# Side-chain substitutions in an antibody Fv designed against a Rathayibacter protein

An aspartate at the end of a target helix was the meeting point of the antibody's heavy-chain binding loops. The target was the Rho termination factor N-terminal domain-containing protein from Rathayibacter, possibly a single domain of it. All structures and effects reported here came from a structural model and remain plausible but untested predictions.

Target sequence: MADYKVTLPWDFPYDQRTRAGVTVTKAYGYEGPLTAEQADEIEADGQFVVEQIEAEQITKPLTKAELLARAETDGLTLDVTKDNTRDEIVAAIEAATQD

Starting Fv: VH: EVQLVESGGGLVQPGGSLRLSCAASGFTFRKAWMNWVRQAPGKGLEWVGEIKNKANSYTTHYAESVKGRFTISRDDSKNSLYLQMNSLKTEDTAVYYCARLGLGVLDYIGGLIGELPWGQGTTVTVSS VL: DIVMTQTPLSLSVTPGQPASISCKSSQSVVTKVGITLLNWVLQKPGQSPQRLIYEVSNRFSGVPDRFSGSGSGTDFTLKISRVEAEDVGVYYCMQLIPPYTFGQGTKLEIK

Predicted structure:
């Protein structure tokens, strides 16, 4: 289960809508856990705005491509590419920022 | 604990000079790009300038309103950021904050998102 | 300079109700490598600003999950799903393509 925020559009004609056993009010929406099946059913309805809330303390490690892009944004010039391993890319970033 | 502490504010006459300091702790200051931001009484936030890290040759950028009058510097051995303010004008009256405003690639490679701290501010009053 | 325009400039909200703040930039705040440099900060009464959201939608540690950011290109939104008393203050968007600029601020009050 993951936490979700589900709301109704400002122009929705009624004060609430229920789908997959979840009641979403126009005034408050719904914020809380949904199973994957509930989230899929609510999204498939097409009348809701659905956003999954990521766990605050869990950060997915960046991919090699994301590391290289961020290093470029930081103005670093590296000798590595996406053909290198992630560890090689991290080492190159660390070396480029050494004093 | 990540912390920034500004000092050096005070009352100064137009045309005068003042130097602000910011002491950093709890993060790797020497790798961060650092900023000064000010807030005039009852007004919103206004960016003053930045200084980059050594890897970026300590390059500085300034808001147009302060170019030629203000100089940002840093001393990485002392974890300190400075703002030299010359030719002060009454419109420079504000609370001055030092801050880290943006994340860099180094914040992501340890698997931990770094902090964007702001100091408590130091007040500069430019008045006759 | 990239102008950041916030609407509304003032909000009065009953506790438990949602709030929504718009931030529009005069130019794209997306880098050439696809990173959107749009952050949100909060200044509570009598305090210095504090970080809230980075890169459009990412909450910093300690920021309640009732805060969410969204948007792309030039149109960005900060939402608070259920406003609480401690949420009062002035909310600023800012963009981080030099020269950096802030929105005018949106003052949130409890009614």
């Amino acid at each position: 289960m993951a936490d979700y925020k589900v709301t109704l559009p400002w122009d929705f004609p009624y004060d609430q809508r229920t789908r997959a056993g979840v009641t979403v009010t126009k005034a408050y929406g719904y914020e809380g856990p949904l199973t994957a099946e509930q989230a899929d059913e609510i999204e498939a309805d097409g009348q809701f705005v659905v956003e999954q809330i990521e766990a605050e303390q869990i950060t997915k490690p960046l991919t090699k491509a994301e590391l290289l892009a961020r290093a470029e944004t930081d103005g670093l010039t590296l000798d590595v590419t996406k053909d290198n391993t992630r560890d090689e890319i991290v080492a190159a970033i660390e070396a480029a920022t050494q004093d | 604990e990540v912390q920034l502490v500004e000092s050096g504010g005070g009352l100064v006459q137009p045309g005068g000079s003042l130097r602000l300091s910011c002491a950093a702790s709890g993060f790797t200051f020497r790798k961060a790009w650092m900023n000064w931001v000010r807030q005039a009484p009852g007004k919103g936030l206004e960016w003053v300038g930045e200084i980059k890290n050594k890897a970026n040759s300590y390059t500085t950028h300034y808001a147009e309103s302060v170019k030629g009058r203000f100089t940002i510097s840093r001393d990485d051995s002392k974890n300190s950021l400075y703002l030299q303010m010359n030719s002060l004008k009454t419109e420079d009256t504000a609370v001055y904050y030092c801050a880290r405003l943006g994340l860099g690639v180094l914040d992501y490679i340890g698997g931990l998102i770094g902090e964007l701290p702001w100091g408590q501010g130091t007040t500069v009053t430019v008045s006759s | 300079d990239i102008v950041m325009t916030q609407t509304p400039l003032s909000l009065s909200v009953t506790p438990g109700q949602p709030a929504s703040i718009s931030c529009k930039s005069s130019q794209s705040v997306v880098t050439k490598v696809g990173i959107t440099l749009l952050n949100w900060v909060l200044q509570k009464p009598g305090q210095s600003p504090q970080r809230l959201i980075y890169e459009v939608s990412n909450r910093f540690s300690g920021v309640p999950d009732r805060f969410s950011g969204s948007g792309s290109g030039t149109d960005f939104t900060l939402k608070i799903s259920r406003v609480e008393a401690e949420d009062v203050g002035v909310y600023y968007c800012m963009q981080l393509i030099p020269p950096y600029t802030f929105g005018q601020g949106t003052k949130l009050e409890i009614k």

Binder residues are marked HC (heavy chain) or LC (light chain), and unmarked residues belong to the target. Numbering runs sequentially along each chain.

In the starting model, that aspartate, D74, met HC W33, HC N56 and HC V105. A helical turn away, R70 paired with LC E55, while CDR-H3 covered nonpolar residues including V90 and I93. Each mutant was made from and compared with the baseline, the best design up to that point.

## 1. HC R30D/LC E55T

HC R30D/LC E55T was predicted to be severely damaging. In the baseline, HC R30 in CDR-H1 formed a salt bridge with D99, as LC E55 in CDR-L2 did with R70. The mutant could not be placed reliably, but aspartate would probably repel D99, and neutral threonine cannot balance R70. The two effects were not separated.

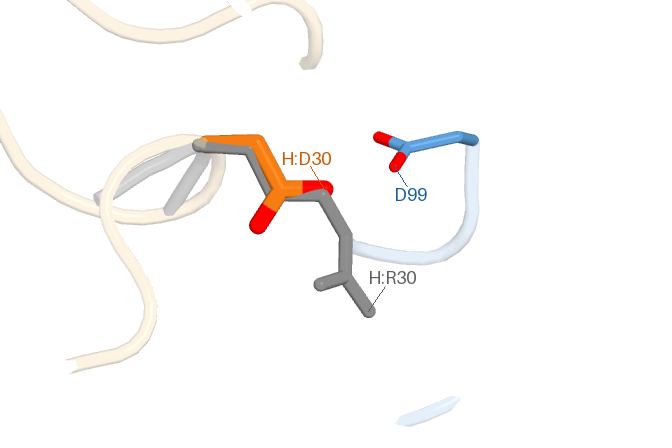
HC R30D overlaid on the baseline pose near D99, with the old side chain gray, the new one orange and the target residue blue. The close-ups each come from a single predicted structure, whose polar contacts are dashed; the text goes by what most predictions agree on, which may be fewer bonds.

## 2. HC R30Y

Predicted affinity fell with HC R30Y. Arginine had both rested against D99 and paired with its charge. Although no dependable pose emerged, the result suggested that a large, neutral hydrogen-bond donor could not replace the positive charge.

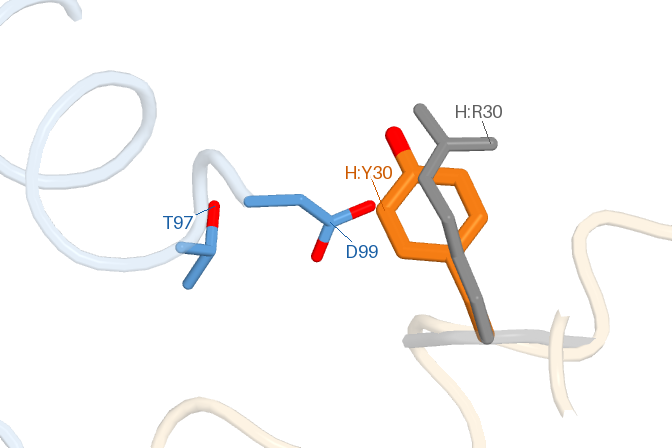
HC R30Y on the baseline pose, with T97 and D99.

## 3. HC G104D/LC E55A

HC G104D/LC E55A was computed to be strongly unfavorable. Alanine removed the carboxylate that paired with R70, while aspartate put a negative charge in CDR-H3 where glycine had grazed D74. Lost attraction and new repulsion were both plausible, though the mutant's binding mode was uncertain.

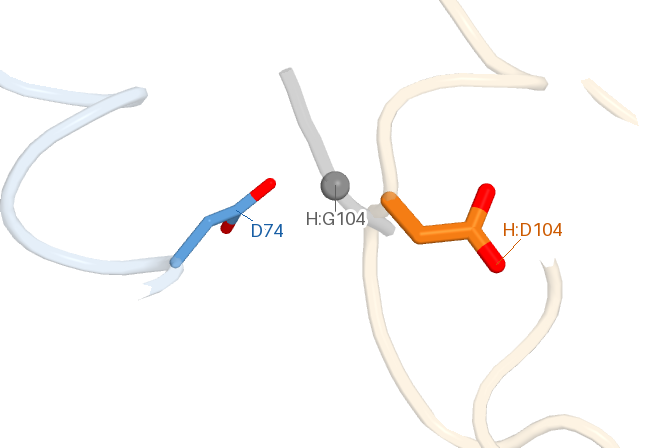
HC G104D on the baseline pose, beside D74.

## 4. HC A55E/N56F

The CDR-H2 mutant HC A55E/N56F was expected to be a weaker binder. HC A55 had made marginal contact with L76, A96 and T97, and HC N56 had hydrogen-bonded to the D74 backbone. Glutamate may have suited those uncharged neighbors poorly, and a phenyl ring cannot supply that bond. No reliable pose was available to distinguish these explanations.

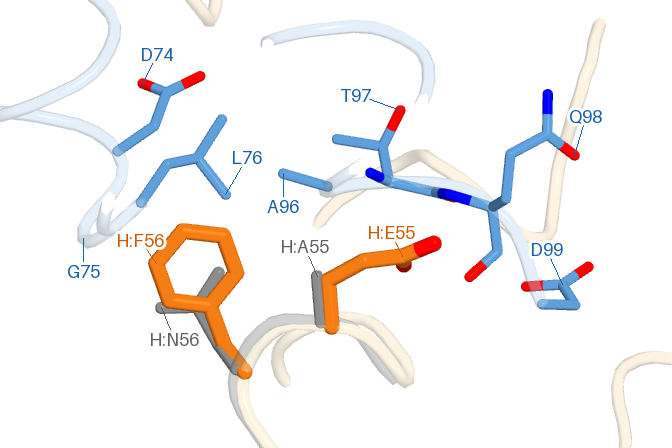
HC A55E/N56F on the baseline pose, with D74 to L76 and A96 to D99.

## 5. HC N56H

HC N56H was predicted to be damaging. Histidine can donate a hydrogen bond, but its ring may not have met the D74 backbone as the smaller amide did. Its actual contacts remained unresolved.

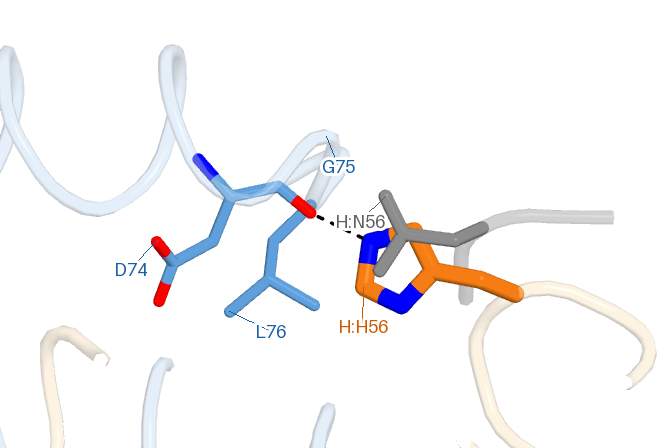
HC N56H with D74, G75 and L76.

## 6. HC L106R/Y108F

With HC L106R/Y108F, both in CDR-H3, the modelled interface deteriorated. HC L106 had lain against T97, and HC Y108 against L62 and R70, hydrogen-bonding to the latter. The mutant introduced a charge at a packing position and removed a hydroxyl. It gave no trustworthy pose, and neither substitution could be singled out.

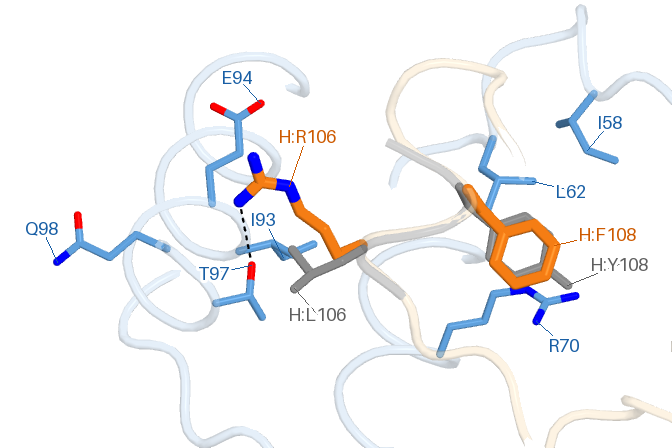
HC L106R/Y108F among target residues including L62, R70, E94 and T97.

## 7. HC V105M/I109F

Predicted affinity fell sharply for HC V105M/I109F. In CDR-H3, HC V105 had nestled among R70, A71, D74 and I93, while HC I109 covered V90 and I93. Both replacements were hydrophobic but larger, so crowding was a reasonable inference, although the mutant could not be positioned with confidence.

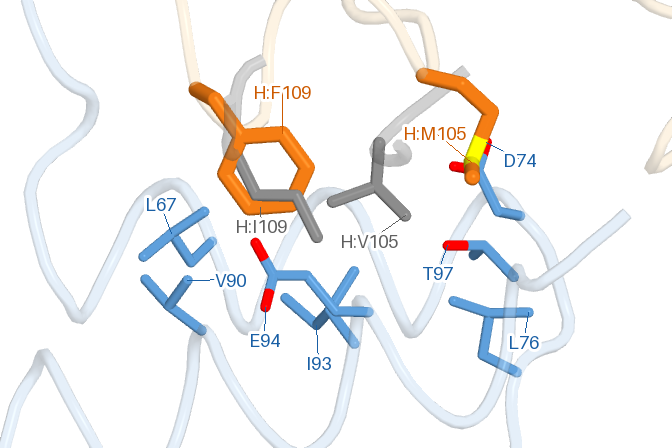
HC V105M/I109F among target residues including L67, D74, V90 and I93.

## 8. HC Y108F/LC V33T

HC Y108F/LC V33T was predicted to be advantageous and became the baseline. HC F108 still lay against L62 and R70, without the hydrogen bond. In CDR-L1, LC T33 kept valine's contact with A69, reached E72 and hydrogen-bonded to T73. The pose shifted, and HC V105 gained contact with L67. Threonine offers a hydroxyl on a valine-sized side chain, which probably suited this partly polar helix face, but its contribution was not isolated.

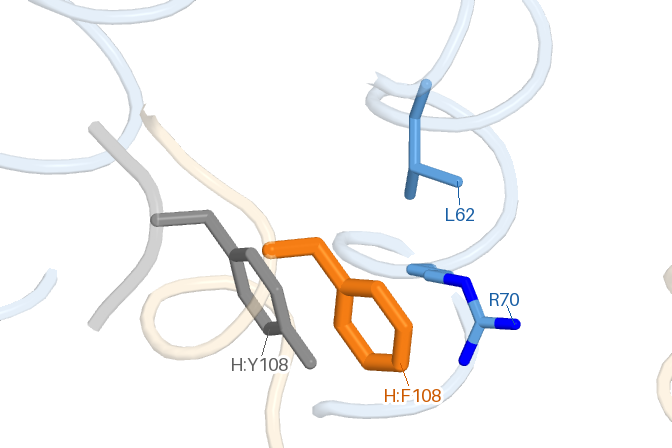
HC Y108F with L62 and R70.

## 9. HC G102Y/LC T31Y

The modelled interface improved with HC G102Y/LC T31Y, and both substitutions were carried forward. HC G102 in CDR-H3 had lacked a stable contact, whereas tyrosine leaned on D74 and hydrogen-bonded to it and to the T73 backbone. In CDR-L1, LC Y31 packed against T73, which threonine had only brushed. The rings appeared to fill unused space in the adjusted pose, though their separate contributions were unknown.

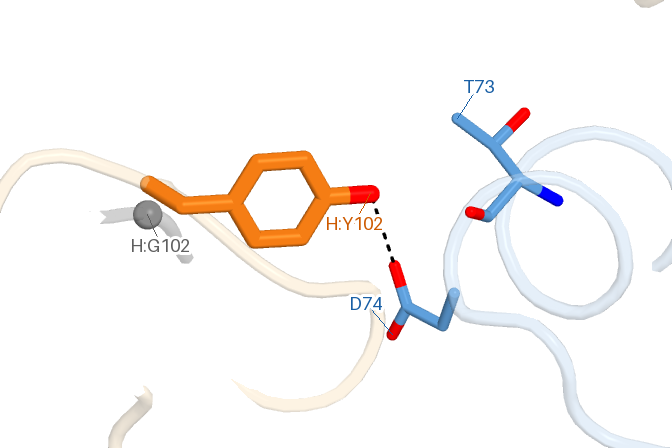
HC G102Y with T73 and D74.

## 10. HC L103H/LC T33W

HC L103H/LC T33W was computed to be unfavorable. In CDR-H3, histidine lost leucine's faint contact with D74. LC W33 retained A69 but gave up E72 and the hydrogen bond to T73. The Fv moved, and HC Y102 also lost its bond to the T73 backbone. The indole may have been too bulky here, although histidine could have contributed to the decline.

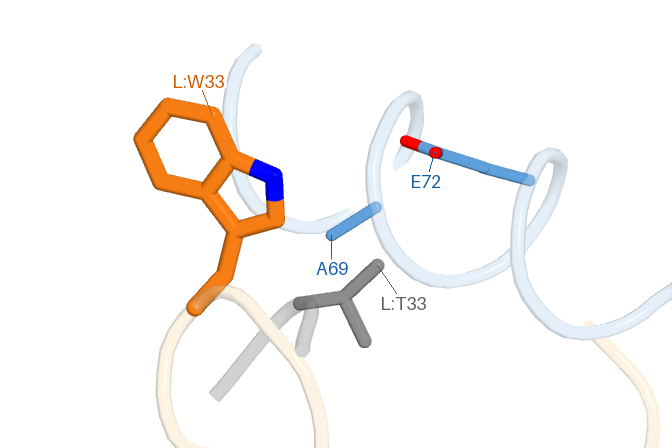
LC T33W with A69 and E72, the baseline overlaid on the mutant pose.

## 11. HC Y102R

HC Y102R was predicted to be tolerated, with no clear gain, and was not retained. A salt bridge to D74 replaced tyrosine's packing and hydrogen bonds, while HC V105 stopped packing against D74 in the altered pose. Charge pairing apparently made up for what was lost.

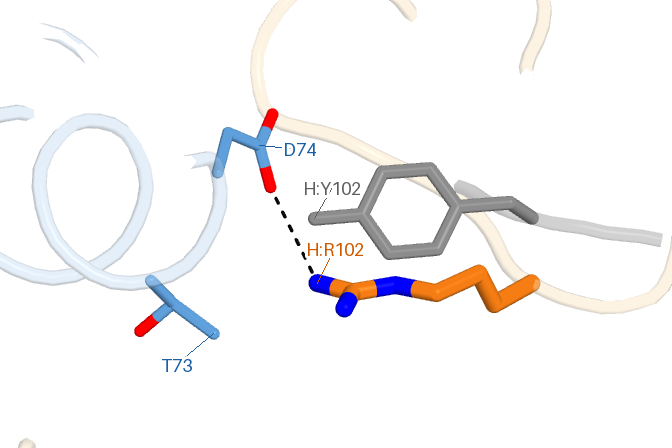
HC Y102R with T73 and D74.

## 12. HC G104L

Predicted affinity rose with HC G104L, which joined the baseline. Glycine had scarcely reached D74, whereas leucine packed against it as the pose shifted. This single substitution showed that the modelled position had room for a side chain. Leucine probably helped by adding contact surface without bringing a like charge toward D74.

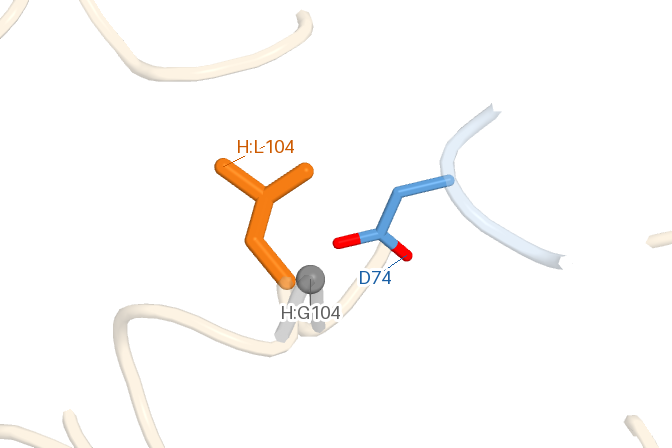
HC G104L beside D74, the preceding baseline overlaid on the mutant pose.

## 13. HC G114S/LC T33N

HC G114S/LC T33N left predicted affinity about level, and the baseline stood. Where glycine in CDR-H3 had made no lasting contact, HC S114 lay against Q57 and I58, hydrogen-bonding to Q57 and the I58 backbone. LC N33 kept A69 and the T73 hydrogen bond, packing against T73 instead of E72. In the rearranged complex, LC K32 met T73 and LC S61 met E56, but HC Y102 lost its hydrogen bonds. Gains and losses seemed to cancel.

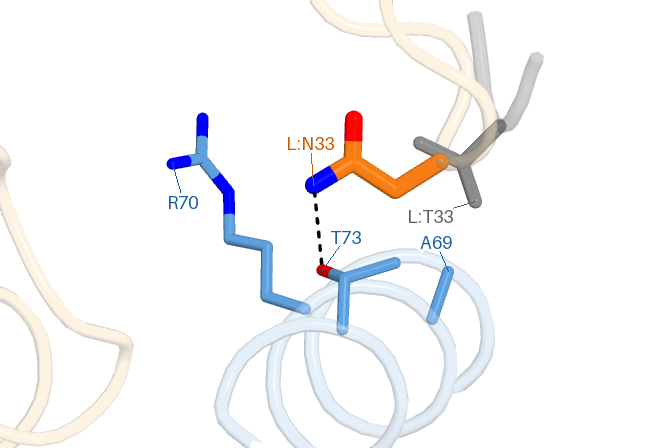
LC T33N with A69, R70 and T73, the baseline overlaid on the mutant pose.

## 14. HC F108Y

The reversion HC F108Y was computed to be neutral, so phenylalanine stayed. Tyrosine kept L62 and R70, restored the R70 hydrogen bond and reached I58, while LC I35 gained A69. These extra contacts brought no clear benefit, suggesting that the hydroxyl mattered little. That pointed indirectly to LC V33T as the source of the gain in mutant 8, although the background had since changed.

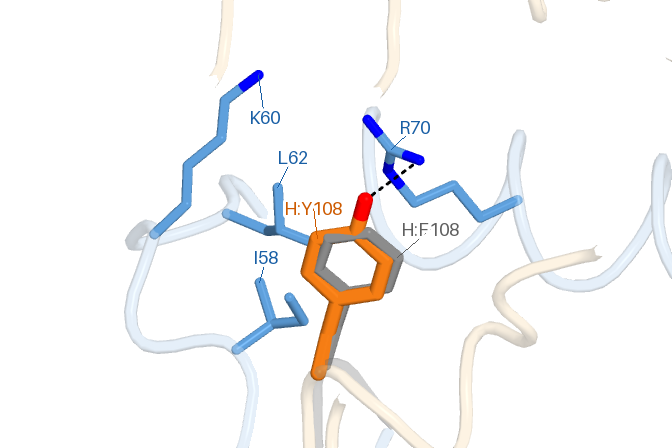
HC F108Y with I58, K60, L62 and R70, the baseline overlaid on the mutant pose.

## 15. HC W33K/LC E55A

HC W33K/LC E55A was expected to be a much weaker binder. Tryptophan in CDR-H1 had packed against D74, but lysine found no steady partner despite its complementary charge. LC A55 hardly reached R70 and could form no salt bridge. The pose changed, and HC Y102 lost its bond to the T73 backbone. Every mutant lacking LC E55 thus fared far worse, implicating the salt bridge, though each carried a second substitution.

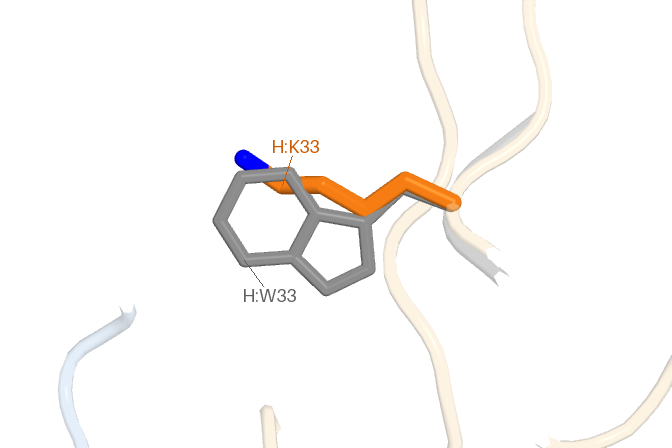
HC W33K, the baseline overlaid on the mutant pose.

## 16. HC K31R/I109R

The modelled interface deteriorated markedly with HC K31R/I109R. In CDR-H1, lysine had skimmed T97, and arginine remained peripheral near E94, T97 and Q98. HC R109 exchanged isoleucine's contacts with V90 and I93 for a salt bridge to E94, and HC L106 gained I93 and E94 as the pose moved. These additions probably could not repay the lost hydrophobic fit. Mutant 7 agreed with this reading, but neither mutant altered HC I109 alone.

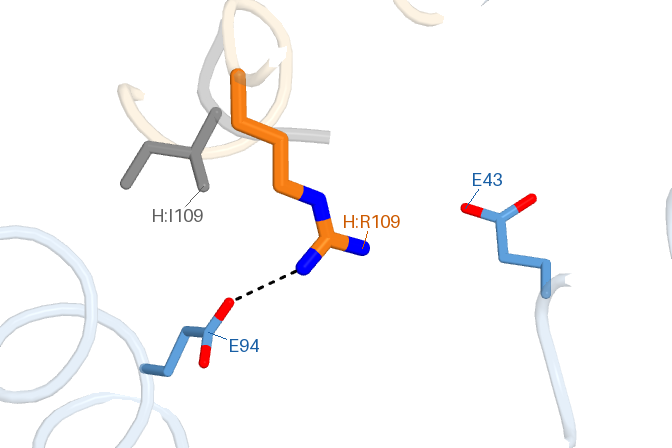
HC I109R with E43 and E94, the baseline overlaid on the mutant pose.

## Final design and target preferences

Mutant 12 was the best design overall, carrying HC G102Y/G104L/Y108F and LC T31Y/V33T. It was expected to be a much stronger binder than the starting Fv, and its interface was modelled with moderate confidence.

Final Fv: VH: EVQLVESGGGLVQPGGSLRLSCAASGFTFRKAWMNWVRQAPGKGLEWVGEIKNKANSYTTHYAESVKGRFTISRDDSKNSLYLQMNSLKTEDTAVYYCARLYLLVLDFIGGLIGELPWGQGTTVTVSS VL: DIVMTQTPLSLSVTPGQPASISCKSSQSVVYKTGITLLNWVLQKPGQSPQRLIYEVSNRFSGVPDRFSGSGSGTDFTLKISRVEAEDVGVYYCMQLIPPYTFGQGTKLEIK

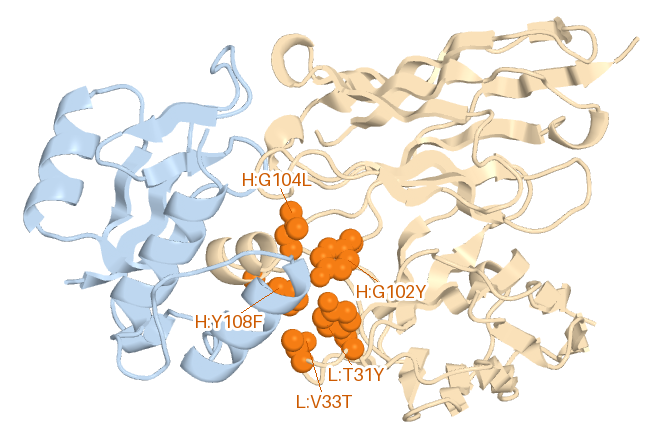
The final complex, with the target pale blue, the binder pale orange and side chains that differ from the start as orange spheres.

The predictions favored surrounding T73 and D74 with close packing and polar partners. Leucine served at HC 104, tyrosine or arginine at HC 102, and a small hydrogen-bonding residue such as threonine or asparagine at LC 33. HC W33, HC N56 and LC Y31 completed this region. R70 was best matched by an acidic LC E55 and either phenylalanine or tyrosine at HC 108, and D99 by a basic HC R30. Branched aliphatic side chains at HC 105, HC 106 and HC 109 suited the surface around V90, I93 and T97.

The predictions disfavored removing the salt bridges to R70 or D99, replacing HC N56 with a ring, and enlarging or charging that aliphatic cluster. Mutants with aspartate at HC 104, lysine at HC 33 or tryptophan at LC 33 also fared poorly. Much of this rested on paired substitutions, and the most direct evidence supported arginine at HC 30, asparagine at HC 56 and leucine at HC 104.